# Shaping a minibinder against a prevent-host-death family protein

The target, a prevent-host-death family protein from Verrucomicrobiota: MKPETFPLARGVPMELLTERGLNRSFIKVVEEHQRDGRPVVTRRDGKPAFVPAEELTEEVAEARRRIAELDEEIARYRCAPFSVNETPED

The starting binder, 94 residues long: SDEEIMELFRELARAKTRSEAKRLIAEFRERYGKEDPVARRVADKLSKHVSEFFAKGYSAADLRFVFRAILKAPPDPESVFTAALVVLEDYINA

Co-folded model of the target and the binder:
């Protein structure tokens, strides 16, 4: 990890937007593969693995919860783009 | 094929200018899109989303940030391609 910069997209940390998009994408992939009867490619111990889409229900629920958390965090940056005298290090 | 699609994404993660990013997608389409409908669709969708991303004022460096993050996701081209479209849409609509 190289936290030397904290890039922003219209006042919102890009890491938050990217993570939200990745969670949204994961849900979309799982749901599409479930409709098509195709397994989802995931990582297991750093290697590709094929998992039946039906077995990822808990992971989809986690992704939805994380999206809700990220929506709240993103909204706080839009309402208050700077925290006075605070440095978000580590 | 799958490896050529993944290589395009890796090249986009290294593109130094907006023009280079657009050219990489156009060259991919020319090279593979005539004989491979999947490659053509990838190129067309990606070109549209990348153009909208740049039209919103994001830079090539912003695009590199996005693609570096996407390439940490699952290794298959379909999942990476879906992630690219969805993540770029989040930036476009932010």
């Amino acid at each position: 990890m190289k936290p030397e910069t904290f890039p922003l997209a219209r006042g919102v940390p890009m890491e938050l937007l990217t993570e939200r998009g990745l969670n949204r994408s994961f849900i979309k992939v799982v749901e599409e593969h479930q409709r098509d009867g195709r397994p989802v490619v995931t990582r297991r111990d750093g290697k590709p693995a094929f998992v039946p889409a039906e077995e990822l229900t808990e992971e989809v629920a986690e992704a939805r919860r994380r999206i809700a958390e990220l929506d709240e965090e993103i909204a706080r940056y839009r309402c208050a783009p700077f925290s006075v005298n605070e440095t978000p290090e580590d | 094929s799958d490896e050529e699609i993944m290589e395009l994404f890796r090249e986009l993660a290294r593109a130094k200018t907006r023009s280079e990013a657009k050219r990489l997608i156009a060259e991919f389409r020319e090279r593979y899109g005539k004989e491979d409908p999947v490659a053509r669709r990838v190129a067309d969708k990606l070109s549209k989303h990348v153009s909208e991303f740049f039209a919103k004022g994001y830079s090539a460096a912003d695009l590199r940030f996005v693609f570096r993050a996407i390439l940490k996701a699952p290794p298959d081209p379909e999942s990476v391609f879906t992630a690219a479209l969805v993540v770029l849409e989040d930036y476009i609509n932010a």

The site includes a helical stretch of the target from M14 to H33, loop residues around A9 and R10, and a strand at V41 to R43. The binder meets it mainly with helices 4 and 5 and the loop between them.

All structures and binding effects here are computed predictions, and none has been measured. Each trial changes binder residues in the baseline, the best design so far.

## Helices 4 and 5 and their flanking loops

If L71D+A73W were built, would it beat the starting design at binding the target? Probably not; it is predicted to fall short. At the end of helix 4, A73 grazes target L22 and R43, whereas W73 lies against L22 and F26. Position 71 has no lasting contact either way. The indole's bulk or the aspartate's charge could be the cost.

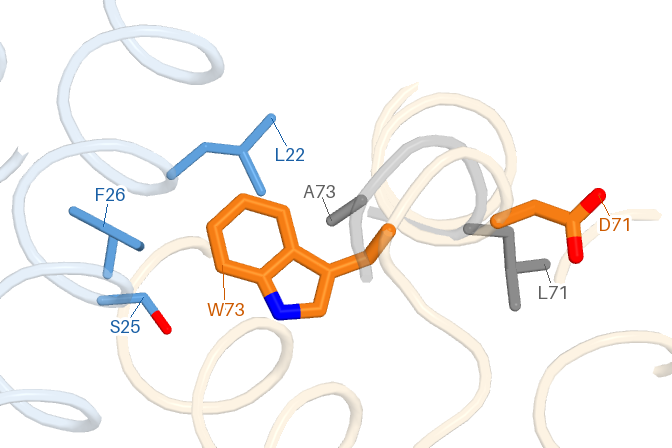
A73W and L71D near target L22, S25 and F26, with old side chains gray, new ones orange and target residues blue. Each close-up shows one of several predicted models, with close polar atoms joined by dashes; the text goes by what most predictions agree on, which may be fewer bonds.

What does V86I+Y91H do to predicted affinity? It raises it, and this becomes the baseline. On helix 5, the larger I86 keeps target G21, R24 and S25 and adds K28. H91 gives up target A9 and a hydrogen bond to the M14 backbone, but still touches M14 and L17 and hydrogen-bonds to T18. Binder Y58 moves from target A9 to M14. Either change may improve the fit.

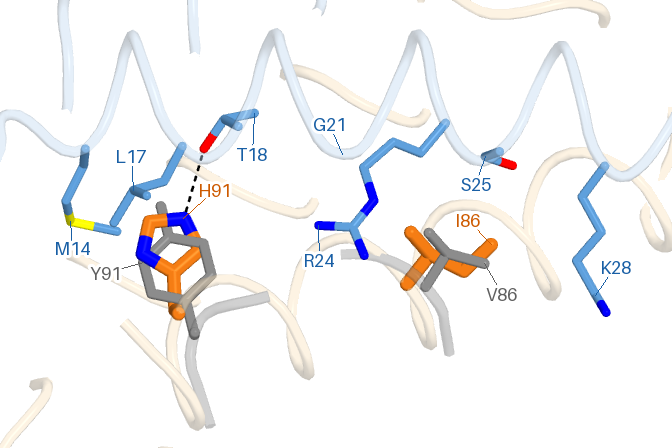
Y91H and V86I beside target M14, L17, T18, G21 and K28.

Does K56M+E78A+A94V weaken or strengthen modelled binding? It weakens it. M56 in helix 3 only brushes target A9, and the terminal V94 adds A9 and V12 to alanine's contact with L17. A78 in helix 5 escapes the like charge of target E32 but loses the salt bridge to R38, which may outweigh the gains.

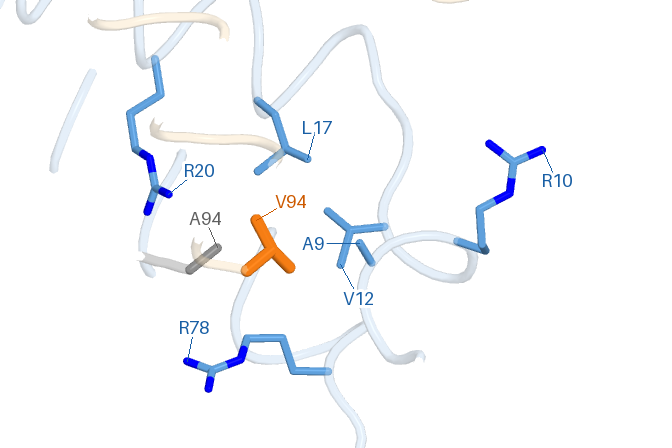
A94V near target A9, V12 and L17.

Does Y58F+P75M strengthen binding? No, predicted binding gets much weaker. Loop residue 58 loses its hydroxyl and trades target L8 for A9, keeping M14. P75 rests on target V41 and P48, while M75 leaves them and skims L22 and S25. Binder T82 also loses target K28 and V29, suggesting that proline's rigidity helps position the loop and helix 5.

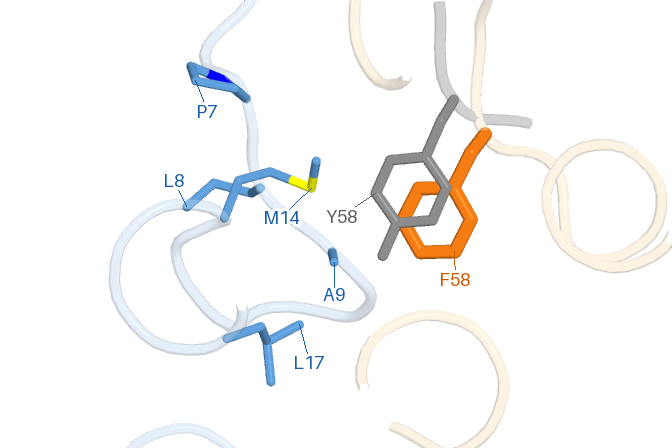
Y58F near target L8, A9 and M14.

How does K56R+A94S compare with the baseline? It probably underperforms. Neither lysine nor arginine at 56 holds a contact, and S94 touches target L17 as alanine does. The contacts do not explain the drop.

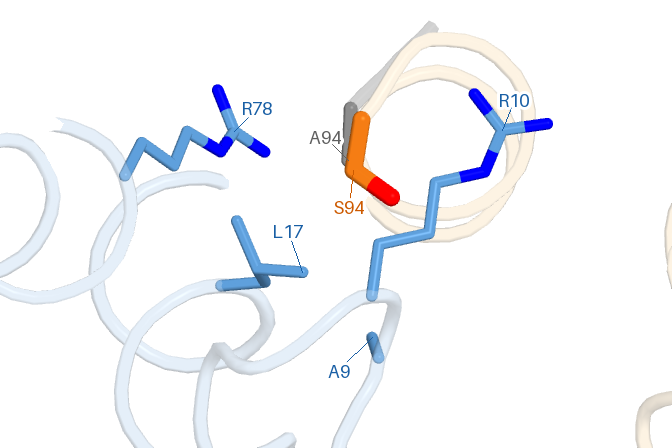
A94S near target A9, R10 and L17.

Would I86F+H91W, once built, bind better than the baseline? Probably not; it is expected to bind less well. F86 meets the same target residues as isoleucine, and W91 keeps M14, L17 and the hydrogen bond to T18. Binder D62 loses target M14. The larger rings find no new partners and may crowd the helices.

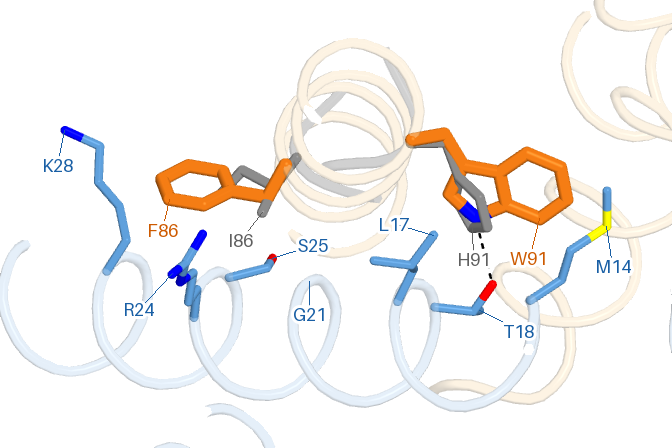
I86F and H91W along the target helix from M14 to K28.

## Charged positions and the loop beside the target strand

What happens to computed affinity with E7R+D62S+D90E? It rises, and all three changes are carried forward. Position 7 in helix 1 stays off the target, and S62 in helix 4 keeps target M14. Binder D90 forms salt bridges with target R20 and R24 and a hydrogen bond to the G21 backbone. The longer E90 drops that hydrogen bond, keeps the bridges and lies along L17, R20, G21 and R24. This plausibly helps, though it is not tested alone.

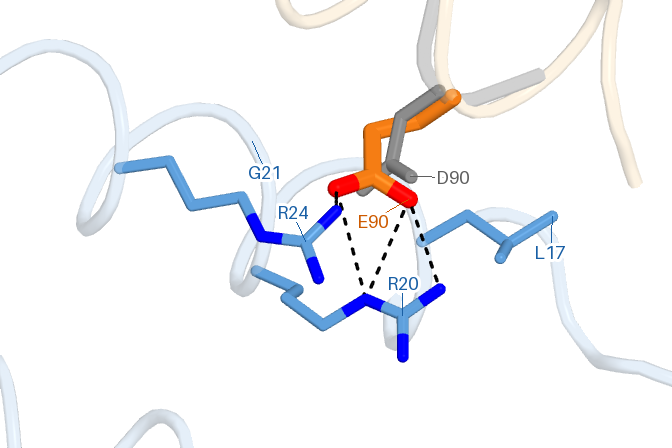
D90E among target L17, R20, G21 and R24.

Is I70F+E90L predicted to weaken or strengthen binding? It weakens it greatly, and no reliable bound arrangement emerges. Leucine cannot form E90's salt bridges with target R20 and R24, and phenylalanine adds bulk in helix 4 where I70 just reaches target L22. Either could be responsible.

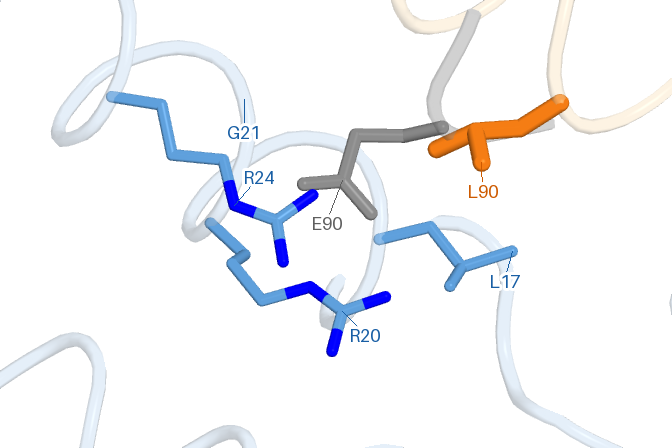
E90L with target L17, R20, G21 and R24.

Does D76M+E78K+A83N strengthen binding? No, it is modelled as weaker. Loop residue M76 exchanges target V41 for F26, V29, V40 and T42. N83 in helix 5 adds contact with target L22 and another hydrogen bond to S25. K78, however, puts a positive charge beside target R38, and replacing a salt bridge with repulsion may cancel those gains.

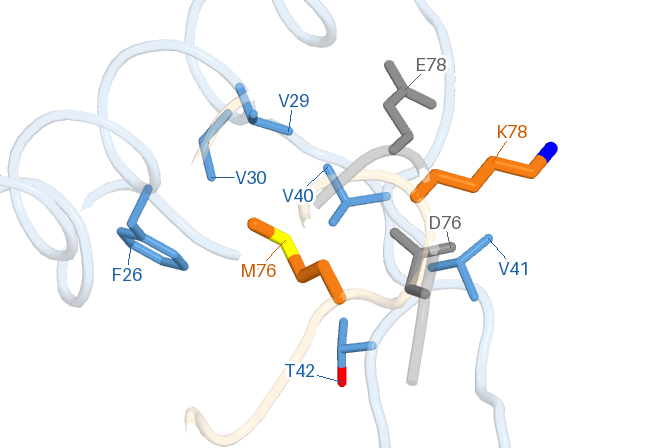
D76M and E78K near target F26, V29 and V40 to T42, with the old binder laid onto the new pose.

How does I70V+P74F fare against the baseline? It probably outperforms it, and becomes the new baseline. V70 grazes target L22 as isoleucine does. P74 lies along the target strand at V41 to R43, whereas F74 meets S25 and F26 and makes a backbone hydrogen bond to R43. Binder L71 gains such a bond too, while F65 gains target T18 and A73 gains L22. Binder A83 loses its bond to target S25, and I86 loses R24. Aromatic packing and backbone pairing may together seat the loop better.

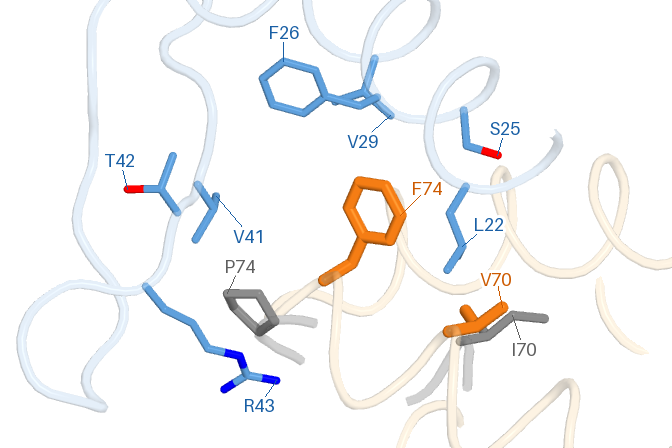
P74F and I70V near target L22, S25, F26 and V41 to R43.

If S79H+A94L were made, would it outdo the baseline? Probably not; its predicted binding is weaker. In helix 5, S79 brushes target V29, while H79 rests against V29 and H33 and hydrogen-bonds to H33. L94 adds target V12 and R78 but loses alanine's backbone hydrogen bond to R10. Binder L71 also loses its bond to target R43, and Y58 and T82 lose contacts, so the added bulk may unsettle existing anchors.

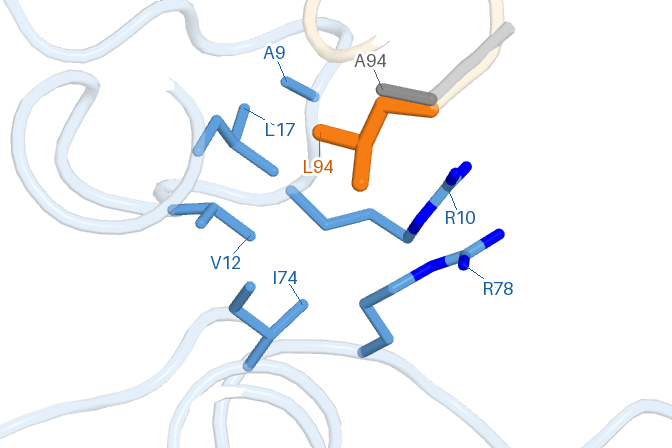
A94L near target R10, V12, L17 and R78.

What does L71V+P75A+H91I do to expected affinity? It reduces it. V71 preserves the backbone bond to target R43, but A75 keeps only R43 of proline's partners, losing V41 and T42. I91 still touches target M14 and L17, yet its side chain cannot hydrogen-bond to T18. Losing either the strand contact or that polar bond could account for the decline.

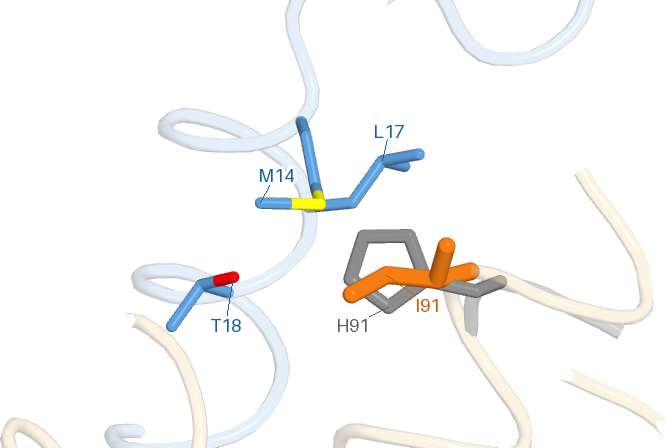
H91I beside target M14, L17 and T18.

## Around target M14 and L22

Does F53K+L71Y weaken or strengthen predicted binding? It weakens it sharply, leaving no trustworthy model of the complex. In the baseline, F53 in helix 3 touches target M14, and L71 bonds through its backbone to target R43. Lysine brings charge to a nonpolar contact and tyrosine adds bulk near the strand, and either might also disturb the binder's fold.

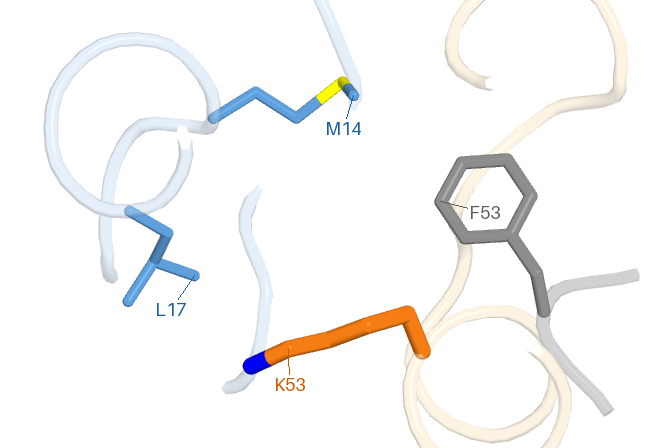
F53K near target M14 and L17, with the variant laid onto the earlier design's pose.

Does V66Y+A69W+F74Q tighten binding? No, computed binding becomes far weaker. In helix 4, Y66 turns light contacts with target M14 and T18 into fuller ones, and W69 does likewise at T18 and L22, adding E15. But binder S62 and F65 lose target M14. Q74 keeps the backbone bond to target R43 while losing S25 and F26. Crowding and the missing ring at 74 are both plausible causes.

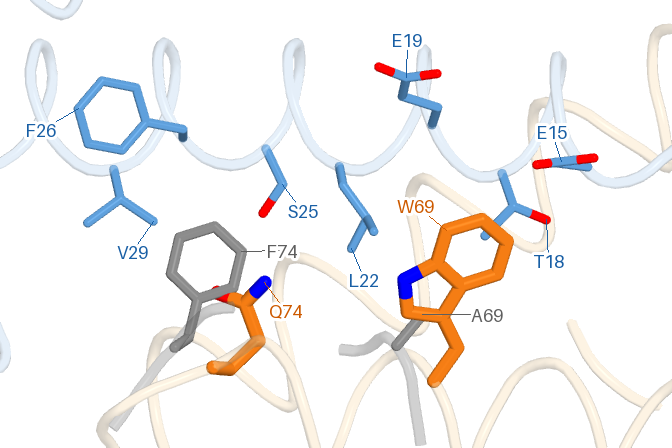
F74Q and A69W near target E15, T18, L22, S25 and F26.

How does K56P+A83L measure up to the baseline? It probably underperforms by a wide margin. P56 removes a like charge near target R10, but proline may distort helix 3. A83 skims target S25, whereas L83 presses against L22 and S25. Binder A73, F74 and I86 lose target L22, S25 and K28 respectively, as though leucine wedges the surfaces apart.

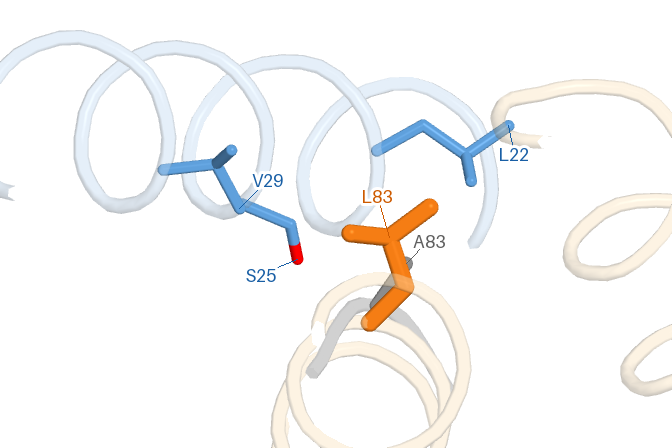
A83L near target L22, S25 and V29.

Assuming F65A+A69E were built, would it bind better than the baseline? Probably not; they are predicted to be about even, and the baseline stays. F65 covers target F6, M14, E15 and T18, while A65 merely brushes M14. E69 makes fuller contact with target T18 than alanine does. Either the ring matters less than its footprint suggests, or glutamate compensates.

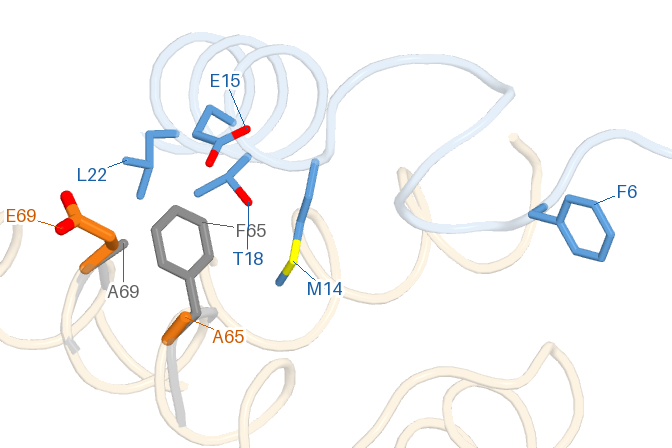
F65A and A69E near target F6, M14, E15, T18 and L22.

What does Y58L+A83L do to modelled affinity? It reduces it greatly. L58 gives up tyrosine's contact with target M14 and only grazes R10. L83 again meets target L22 and S25, and binder F74 again loses S25. The repetition points to crowding at 83, although leucine is never tried there alone.

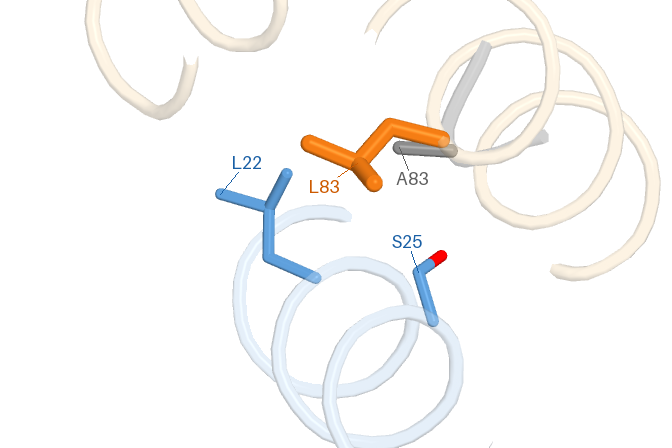
A83L against target L22 and S25.

Is A73M+D76L expected to weaken or strengthen binding? It weakens it. M73 adds target F26 to alanine's contact with L22, and L76 touches target V41 just as aspartate does. Binder Y58, P75 and T82 lose target M14, T42 and V29 respectively. As with tryptophan at 73, reaching F26 brings no overall gain, perhaps because there is little room.

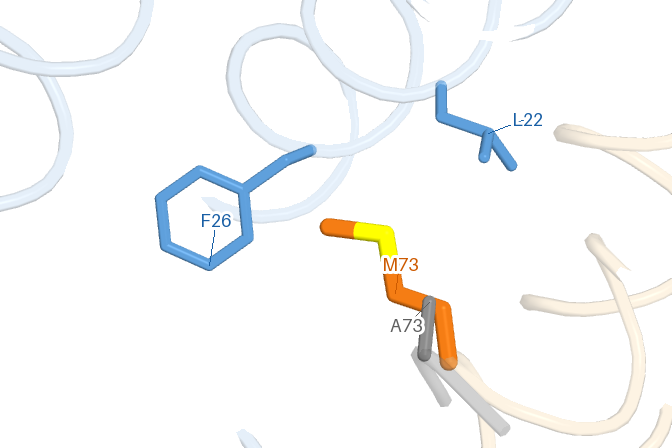
A73M beside target L22 and F26.

## The whole interface

The best design carries E7R+D62S+I70V+P74F+V86I+D90E+Y91H. It is predicted to bind far better than the start, and its interface is modelled with confidence.

Its sequence: SDEEIMRLFRELARAKTRSEAKRLIAEFRERYGKEDPVARRVADKLSKHVSEFFAKGYSAASLRFVFRAVLKAFPDPESVFTAALIVLEEHINA

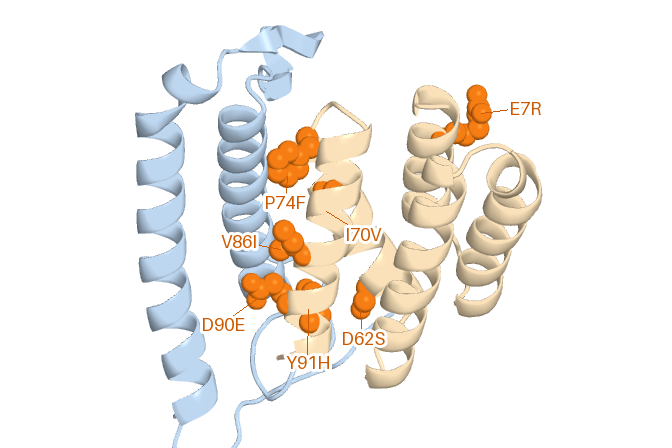
The final complex, with the target pale blue, the binder pale orange and side chains that differ from the start as orange spheres.

Because the changes come in groups, each position's preference is an inference. Along helix 5, the predictions favor moderate nonpolar side chains, I86 and V87, against the target surface around G21, and H91 as a compact ring that hydrogen-bonds to target T18. They favor acids facing the target's arginines: binder E90 for R20 and R24, and binder E78 for R38.

Beside the target strand, they favor aromatic F74 against target S25 and F26, rigid P75 along V41 to R43, and backbone hydrogen bonds to R43. Binder F53 and Y58 are best kept as aromatic neighbours of target M14, while F65 appears replaceable, at least alongside A69E.

The predictions favor leaving alanine at binder positions 73, 83 and 94, and avoiding positive charge at 78, loss of the acid at 90, and larger rings at 86 and 91. Bulk that gains a new contact often comes with the loss of established ones, and such designs are generally predicted to bind less well.